# Fitting a minibinder to the helices and loops of DinB

A tryptophan, the largest of the amino acids, sits on a loop of the damage-inducible protein DinB from Bacillales. It shares our target site with histidines, tyrosines and a neighboring pair of glutamates.

The target sequence: MNEYIKSVLNQIHIAVNSTIDIMDKLETSDLAIQPTENKLSIGQLAAHLSLICQADLLISNEASEEQMSIFYSSNHLQTILEMKETLLANYNLLENRYLEYTKEELMQTTTSYWGVSYTRFEWLLEISSHLYHHRGQLHAMLVHCVGKDPEVALFE

The starting design, an 89-residue minibinder: RTLAELVAALEDPLRLLLHNDDDFHYLAPAAYALISELAAQAGGTASPDNENGFESADLPPEAKDLIRRTYAAIREKKQQRQQQRQQQQ

Computed backbone of the complex, before any changes:
């Protein structure tokens, strides 16, 4: 069980580090760029990415909608440095928590406040997929909408 | 944040909620967070479980209108998602 968790955490860590590398290529003026009207700006997406590991960990442990509102009220990220530091810190918290779970805890089914149920093991797979989805979104917005290729190795 | 910054900040979540379905589980709690800050600065309360608590807050009418419209957008999206889930069962 621990080896399977370590493999998923390694894939998450790759997503986290490459996202930080993409963020290293951002300038403060990029954060306000909104490529499509009424959709997320670069800054809003980057802030969302920075919070996924901790937000989804809380959700996977049955945090209520109100508890998630409190979490987001405590995590207003405004600078690229804050986003990078928070992304890495949230990964470390996720890693530490998942390495502490017993096999029984990992196979326990938990339900999100909107009614989706996974085992804690499958929640970790969902977190990986969630990060890679939004890393892809951020990269595509930069390359195709902003004309700023970060030149980051995405699968190495 | 100042009251003016929070009011301006709430206009973006409302616009995003009206035009986005794919980030709802992020957008709705984030919007509730901003509403809670607005209400607290004006001596009121707000939470997902008490959508009327802000009405007693000392807020400008336009800020209260934004809060009402934001709650309405969240409620409508929740109803749409609940109906969609039932159709898939």
């Amino acid at each position: 069980m621990n080896e399977y968790i370590k493999s998923v955490l390694n894939q998450i860590h790759i997503a986290v580090n490459s996202t930080i590398d993409i963020m290293d290529k951002l300038e403060t003026s990029d954060l306000a760029i909104q490529p499509t009207e009424n959709k997320l700006s670069i800054g809003q997406l980057a802030a969302h990415l920075s919070l996924i590991c901790q937000a989804d960990l809380l959700i996977s442990n049955e945090a209520s909608e109100e508890q998630m509102s409190i979490f987001y009220s405590s995590n207003h990220l405004q600078t690229i440095l804050e986003m990078k530091e928070t992304l890495l810190a949230n990964y470390n918290l996720l890693e530490n928590r998942y390495l502490e779970y017993t096999k029984e805890e990992l196979m326990q089914t938990t339900t999100s406040y909107w009614g989706v149920s996974y085992t804690r093991f499958e929640w970790l797979l969902e977190i990986s997929s969630h990060l890679y989805h939004h890393r892809g979104q951020l990269h595509a917005m930069l390359v195709h909408c902003v004309g700023k290729d970060p030149e980051v190795a995405l699968f190495e | 944040r100042t009251l003016a910054e929070l009011v301006a900040a709430l206009e973006d979540p409302l616009r995003l909620l009206l035009h986005n379905d794919d980030d709802f589980h992020y957008l709705a709690p984030a919007a509730y967070a901003l509403i809670s800050e607005l209400a607290a600065q004006a001596g009121g309360t707000a939470s997902p479980d008490n959508e009327n608590g802000f009405e007693s807050a000392d807020l400008p009418p336009e800020a209260k209108d934004l809060i009402r419209r934001t709650y309405a957008a969240i409620r409508e999206k929740k109803q749409q998602r609940q109906q969609q889930r039932q159709q898939q069962q």

Every structure and binding effect here is computed, with nothing measured in a lab. Each step edits the parent, meaning the best design so far. Target residues are always marked as the target's or DinB's, and all others belong to the binder.

## Helix 2 and the contacts around it

In step 1, the P29Y variant's predicted affinity sinks far below the parent's. P29, on the binder's second helix, rests against DinB's M68 and Y72. With tyrosine there, no reliable bound arrangement emerges. The large ring may not fit a space that compact proline occupies comfortably.

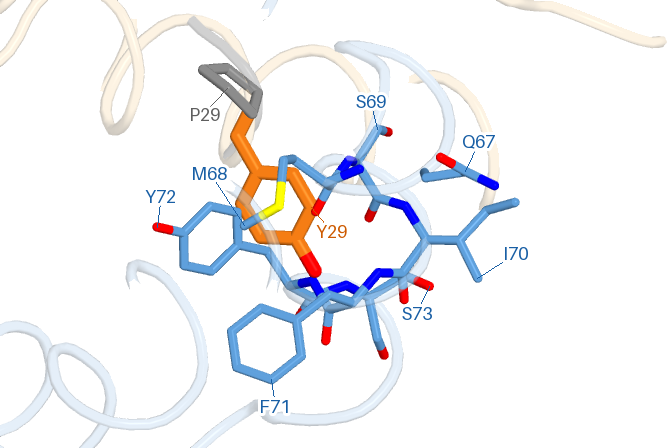
P29Y laid onto the parent's pose near DinB's M68 and Y72, with the old side chain gray, the new one orange and target residues blue. Only one of the repeated predictions is pictured each time, with dashes for its possible hydrogen bonds; only those that persist from model to model count as bonds in the text.

As for R85Y in step 2, this binder is expected to hold the target about as tightly as the parent, which stays. R85, on helix 4, hydrogen-bonds to the backbone of DinB's W114, whereas tyrosine only grazes that residue. The bond seems to contribute little.

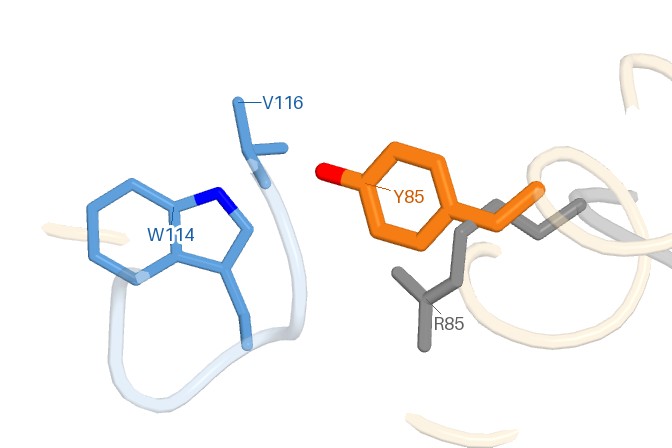
R85Y beside DinB's W114 and V116.

Step 3 makes the edit A33I, and the computed outcome is a steep decline in binding. A33 lies against DinB's S73 while its backbone hydrogen-bonds to the target's S69. The variant cannot be placed with confidence, perhaps because the helices approach too closely for a branched side chain.

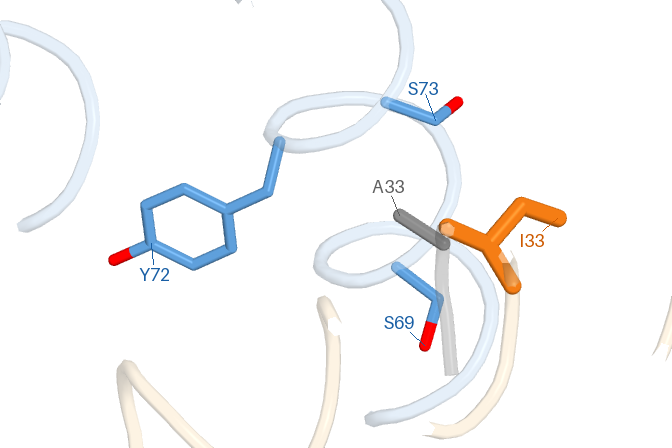
A33I with DinB's S69, Y72 and S73.

In step 4, the P48W variant's modelled affinity falls far below the parent's. P48 sits in a loop, nestled against DinB's E65 and E66. Tryptophan adds bulk and removes proline's backbone constraint, and either could explain why no convincing complex forms.

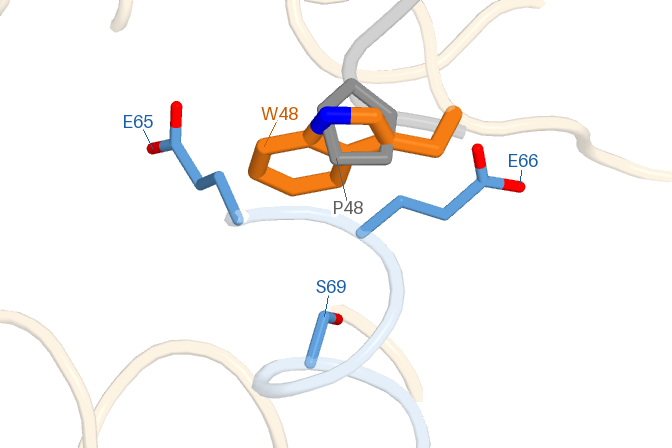
P48W near DinB's E65, E66 and S69.

With P29Q in step 5, the binder is predicted to grip more tightly. Glutamine keeps proline's contacts with DinB's M68 and Y72, and adds hydrogen bonds to the target's Y113 and to the backbone of its E65 and S69. A slim, flexible chain with an amide tip apparently suits a spot that offers both greasy surface and polar partners.

Elsewhere, Y32 and S47 gain hydrogen bonds to DinB's E65 and E66, respectively. L16 trades the target's L40 for its N38, and the backbones of H19 and H25 lose their bonds to DinB's K39 and Y113. This variant becomes the parent.

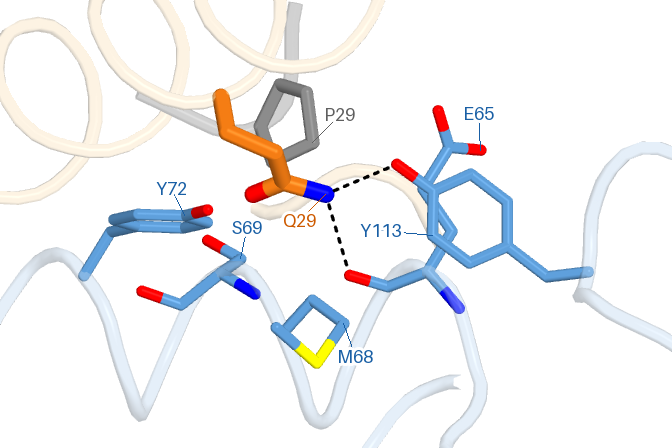
P29Q among DinB's E65, M68, S69, Y72 and Y113.

## DinB's glutamate pair and its N38 loop

Step 6 introduces K78N, and predicted binding declines sharply. K78 reaches from helix 4 to form a salt bridge with DinB's E65. Asparagine is shorter and neutral, and the variant has no dependable placement, suggesting that this charge pair matters.

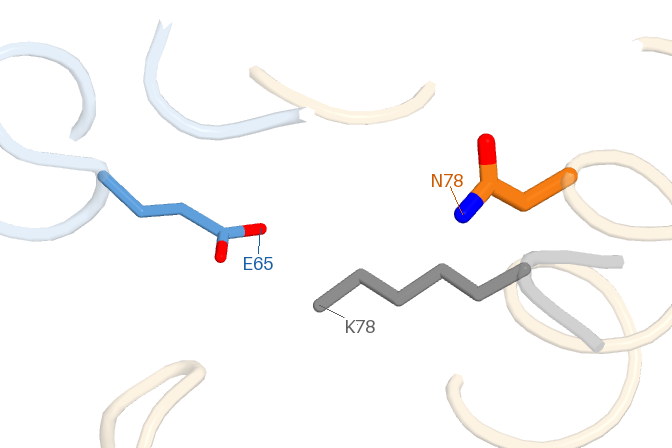
K78N and DinB's E65.

In step 7, the variant with H19N, Y26H and Q29M has an expected affinity far below the parent's. In the parent, H19 leans on DinB's N38, Y26 lies against the target's H48 and Y72, and Q29 supplies its hydrogen bonds. Methionine cannot replace those bonds, and the other edits shrink their side chains. With the resulting complex uncertain, no single edit can be blamed.

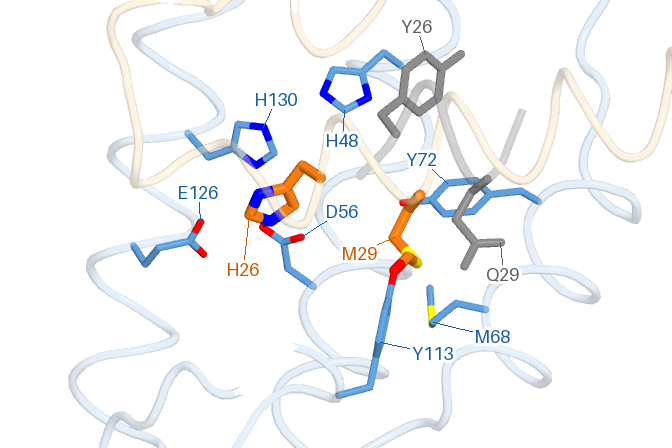
Q29M and Y26H with target residues including H48, M68, Y72 and Y113.

As for N20D, Y32E and R85Q in step 8, the binder is modelled as holding more loosely. D20 swaps hydrogen bonds with DinB's K39 and N38 backbone for a salt bridge to that lysine. Q85 gives up an already faint contact around the target's W114. E32 puts a negative charge beside DinB's E65, where tyrosine offers a hydrogen bond, and Q29 loses its bonds to the target backbone. Repulsion is a plausible cause, though it is not tested alone.

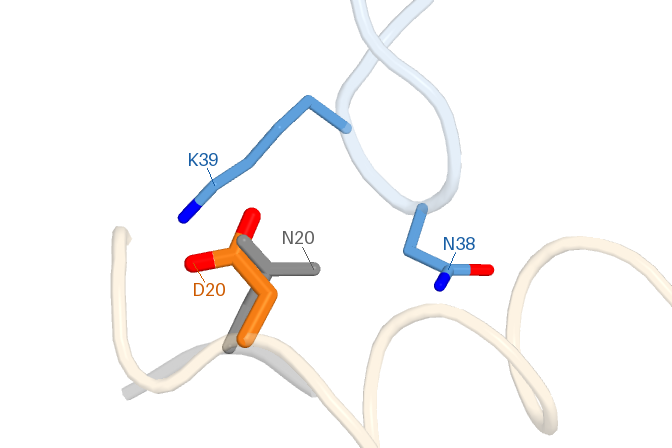
N20D beside DinB's N38 and K39.

Step 9 combines H19Y, N20S and K78Y, and the outcome is a large drop in computed binding. H19 and N20 normally engage DinB's N38 loop, but this variant finds no trustworthy fit. Losing the salt bridge between K78 and the target's E65 could be enough, judging by step 6, although the other edits may contribute.

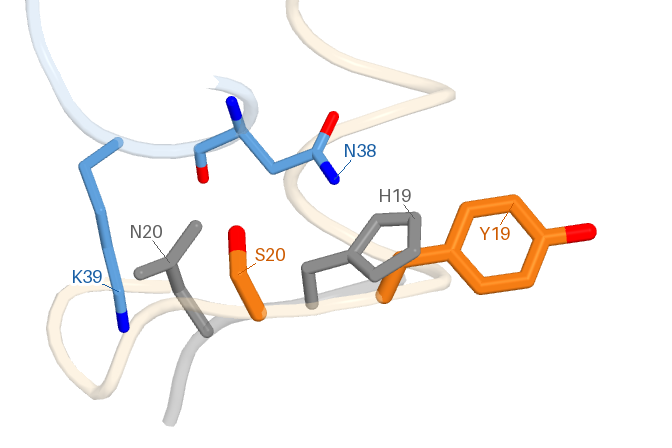
N20S and H19Y laid onto the parent's pose, next to DinB's N38 and K39.

In step 10, the variant with L27V, Q29H and P48R falls below the parent in predicted affinity. Position 27 only brushes DinB's L40 either way. H29 still meets the target's M68 and Y72 and bonds to its Y113, but lacks glutamine's bonds to the target backbone. R48 gains a salt bridge to DinB's E65, while its neighbors S47 and D49 lose hydrogen bonds to the target's E66. The new charge pair may not repay those losses.

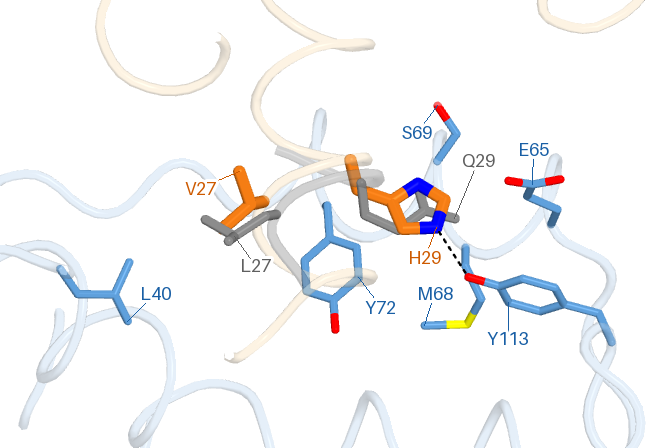
Q29H and L27V with target residues including L40, M68, Y72 and Y113.

## The rim of the interface and the histidine patch

With P13A, L18K and A30R in step 11, the binder is expected to bind more tightly. None of the original residues makes steady contact with the target, and of the new ones only R30 reaches it, skimming DinB's Q44. L16 shifts back from the target's N38 to its L40, and H19 regains its backbone bond to DinB's K39, which N20 no longer rests against.

These contacts do not clearly explain the gain. Replacing a proline might steady helix 1, but that is a guess. All three edits join P29Q in the new parent.

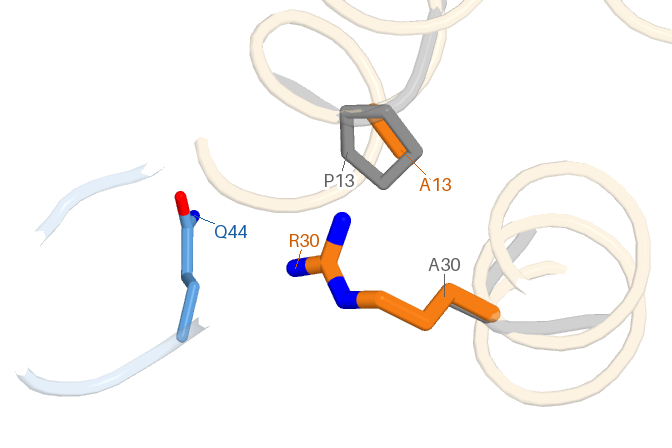
A30R and P13A, with DinB's Q44.

Step 12 makes the edit A63V, with essentially no change in modelled binding. Neither side chain at this helix 4 position has a lasting contact with DinB, and the parent stays.

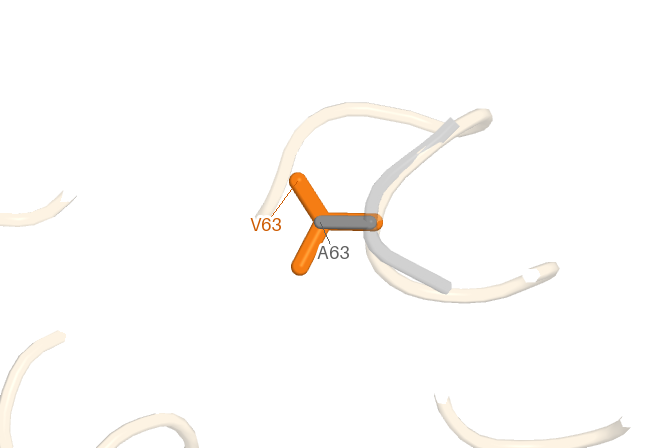
A63V, with no target residue close enough to draw.

In step 13, the variant with R15Y, N20D and Y26S sinks far below the parent in computed affinity. Position 15 hardly reaches DinB's N38 before or after. D20 again exchanges a bond to the target's N38 backbone for a salt bridge with its K39. S26 hydrogen-bonds to DinB's H48 but gives up the ring that covers both that histidine and the target's Y72. Lost aromatic packing is a likely contributor, though N20D may share the cost.

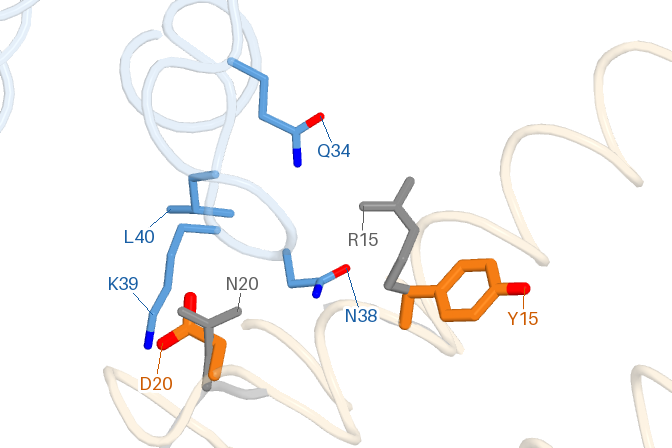
N20D and R15Y near DinB's Q34, N38, K39 and L40.

As for A73V in step 14, the binder is predicted to bind much like the parent, which is retained. This helix 4 position has no steady target contact in either form. D49 loses its backbone bond to DinB's E66, so that bond alone appears dispensable.

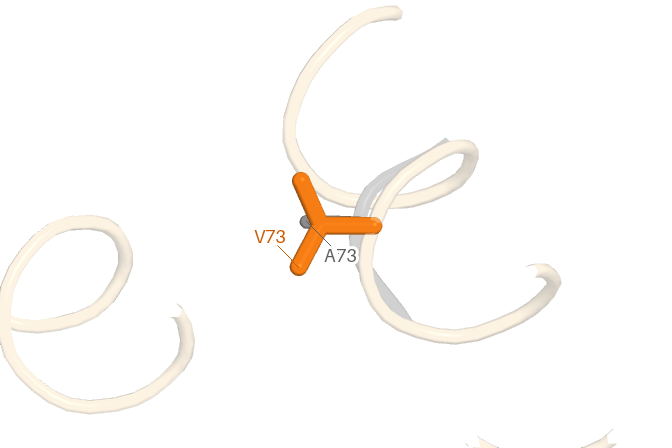
A73V, with no target residue near enough to appear.

## Around DinB's L40 and back to the glutamates

Step 15 brings L16M, N20L and Y32K, and the predicted result is a large decline in binding. M16 preserves leucine's contacts with DinB's K39 and L40, and K32 replaces tyrosine's packing and hydrogen bond on the target's E65 with a salt bridge. L20 cannot make asparagine's bond to DinB's N38 backbone, and H19, S47 and D49 also lose hydrogen bonds. The loss of the amide at 20, the ring at 32 or both may outweigh the added attraction.

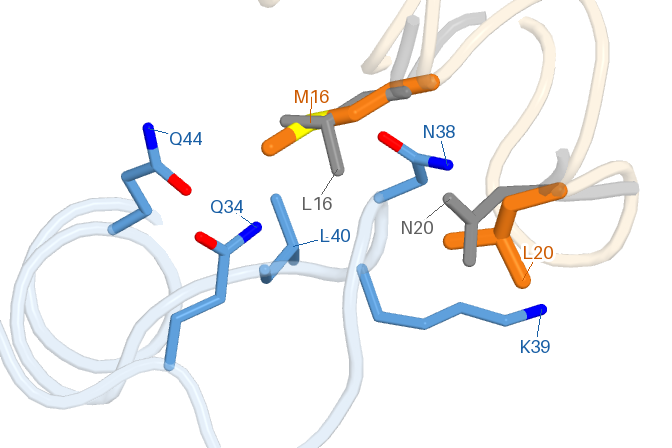
L16M and N20L with target residues including N38, K39 and L40.

In step 16, the variant with R15K, Y26F and R30H stays about level with the parent in expected affinity. K15 and H30 remain at the fringes of DinB's N38 and Q44, like the arginines they replace. F26 still lies against the target's H48 and Y72, suggesting that the ring matters more than tyrosine's hydroxyl. The edits are not carried forward.

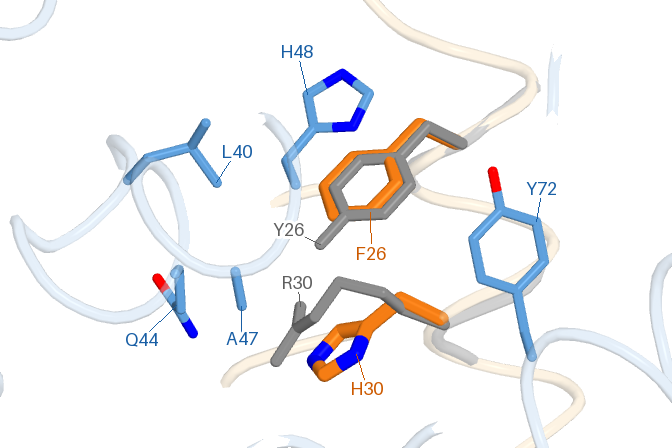
Y26F and R30H with target residues including Q44, H48 and Y72.

With R1S, L27M and P48K in step 17, the binder is computed to hold more loosely. S1 loses arginine's hydrogen bond and packing with DinB's H76, while M27 makes fuller contact with the target's L40. K48 forms a salt bridge to DinB's E65 and bonds through its backbone to the target's E66, but S47 loses its own bond to that glutamate. Proline's contact with DinB's S69 also goes, as in step 10. The cost could lie at position 1 or in this loop, and the edits are not separated.

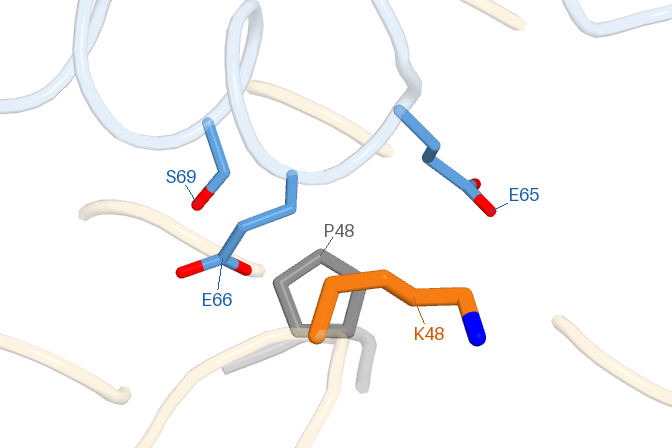
P48K beside DinB's E65, E66 and S69.

## The whole interface

The best design is the parent made in step 11, carrying P13A, L18K, P29Q and A30R. Its predicted binding is far better than the starting design's, and its interface is modelled with confidence.

Its sequence: RTLAELVAALEDALRLLKHNDDDFHYLAQRAYALISELAAQAGGTASPDNENGFESADLPPEAKDLIRRTYAAIREKKQQRQQQRQQQQ

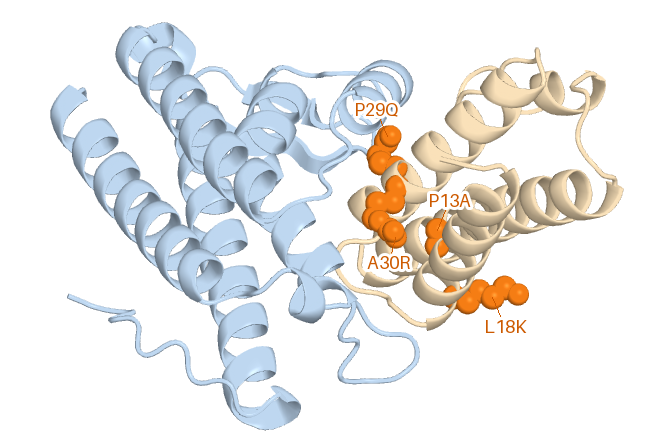
The final complex, with DinB pale blue, the binder pale orange and side chains that differ from the start as orange spheres.

The predictions favor a binder whose second helix fits closely against DinB's stretch from E65 to S73. Single edits give the clearest guidance: glutamine at 29 for packing plus hydrogen bonds, small alanine at 33, compact proline at 48, and positively charged lysine at 78 to meet the target's E65.

Combined edits point more tentatively to an aromatic ring at 26 against DinB's H48 and Y72, tyrosine at 32, and asparagine at 20 to bond with the target's N38 backbone. In the final model, D23 also hydrogen-bonds to DinB's H48, H130 and H134, and D12 to its Q44, though no edit tests either.

The predictions argue against bulky replacements at 29, 33 and 48, against removing the charge at 78, and probably against an acid beside the target's E65. New salt bridges at 20, 32 or 48 appear only in variants with weaker predicted binding, so the favored approach is to preserve close packing and hydrogen bonds to DinB's backbone before adding charge pairs.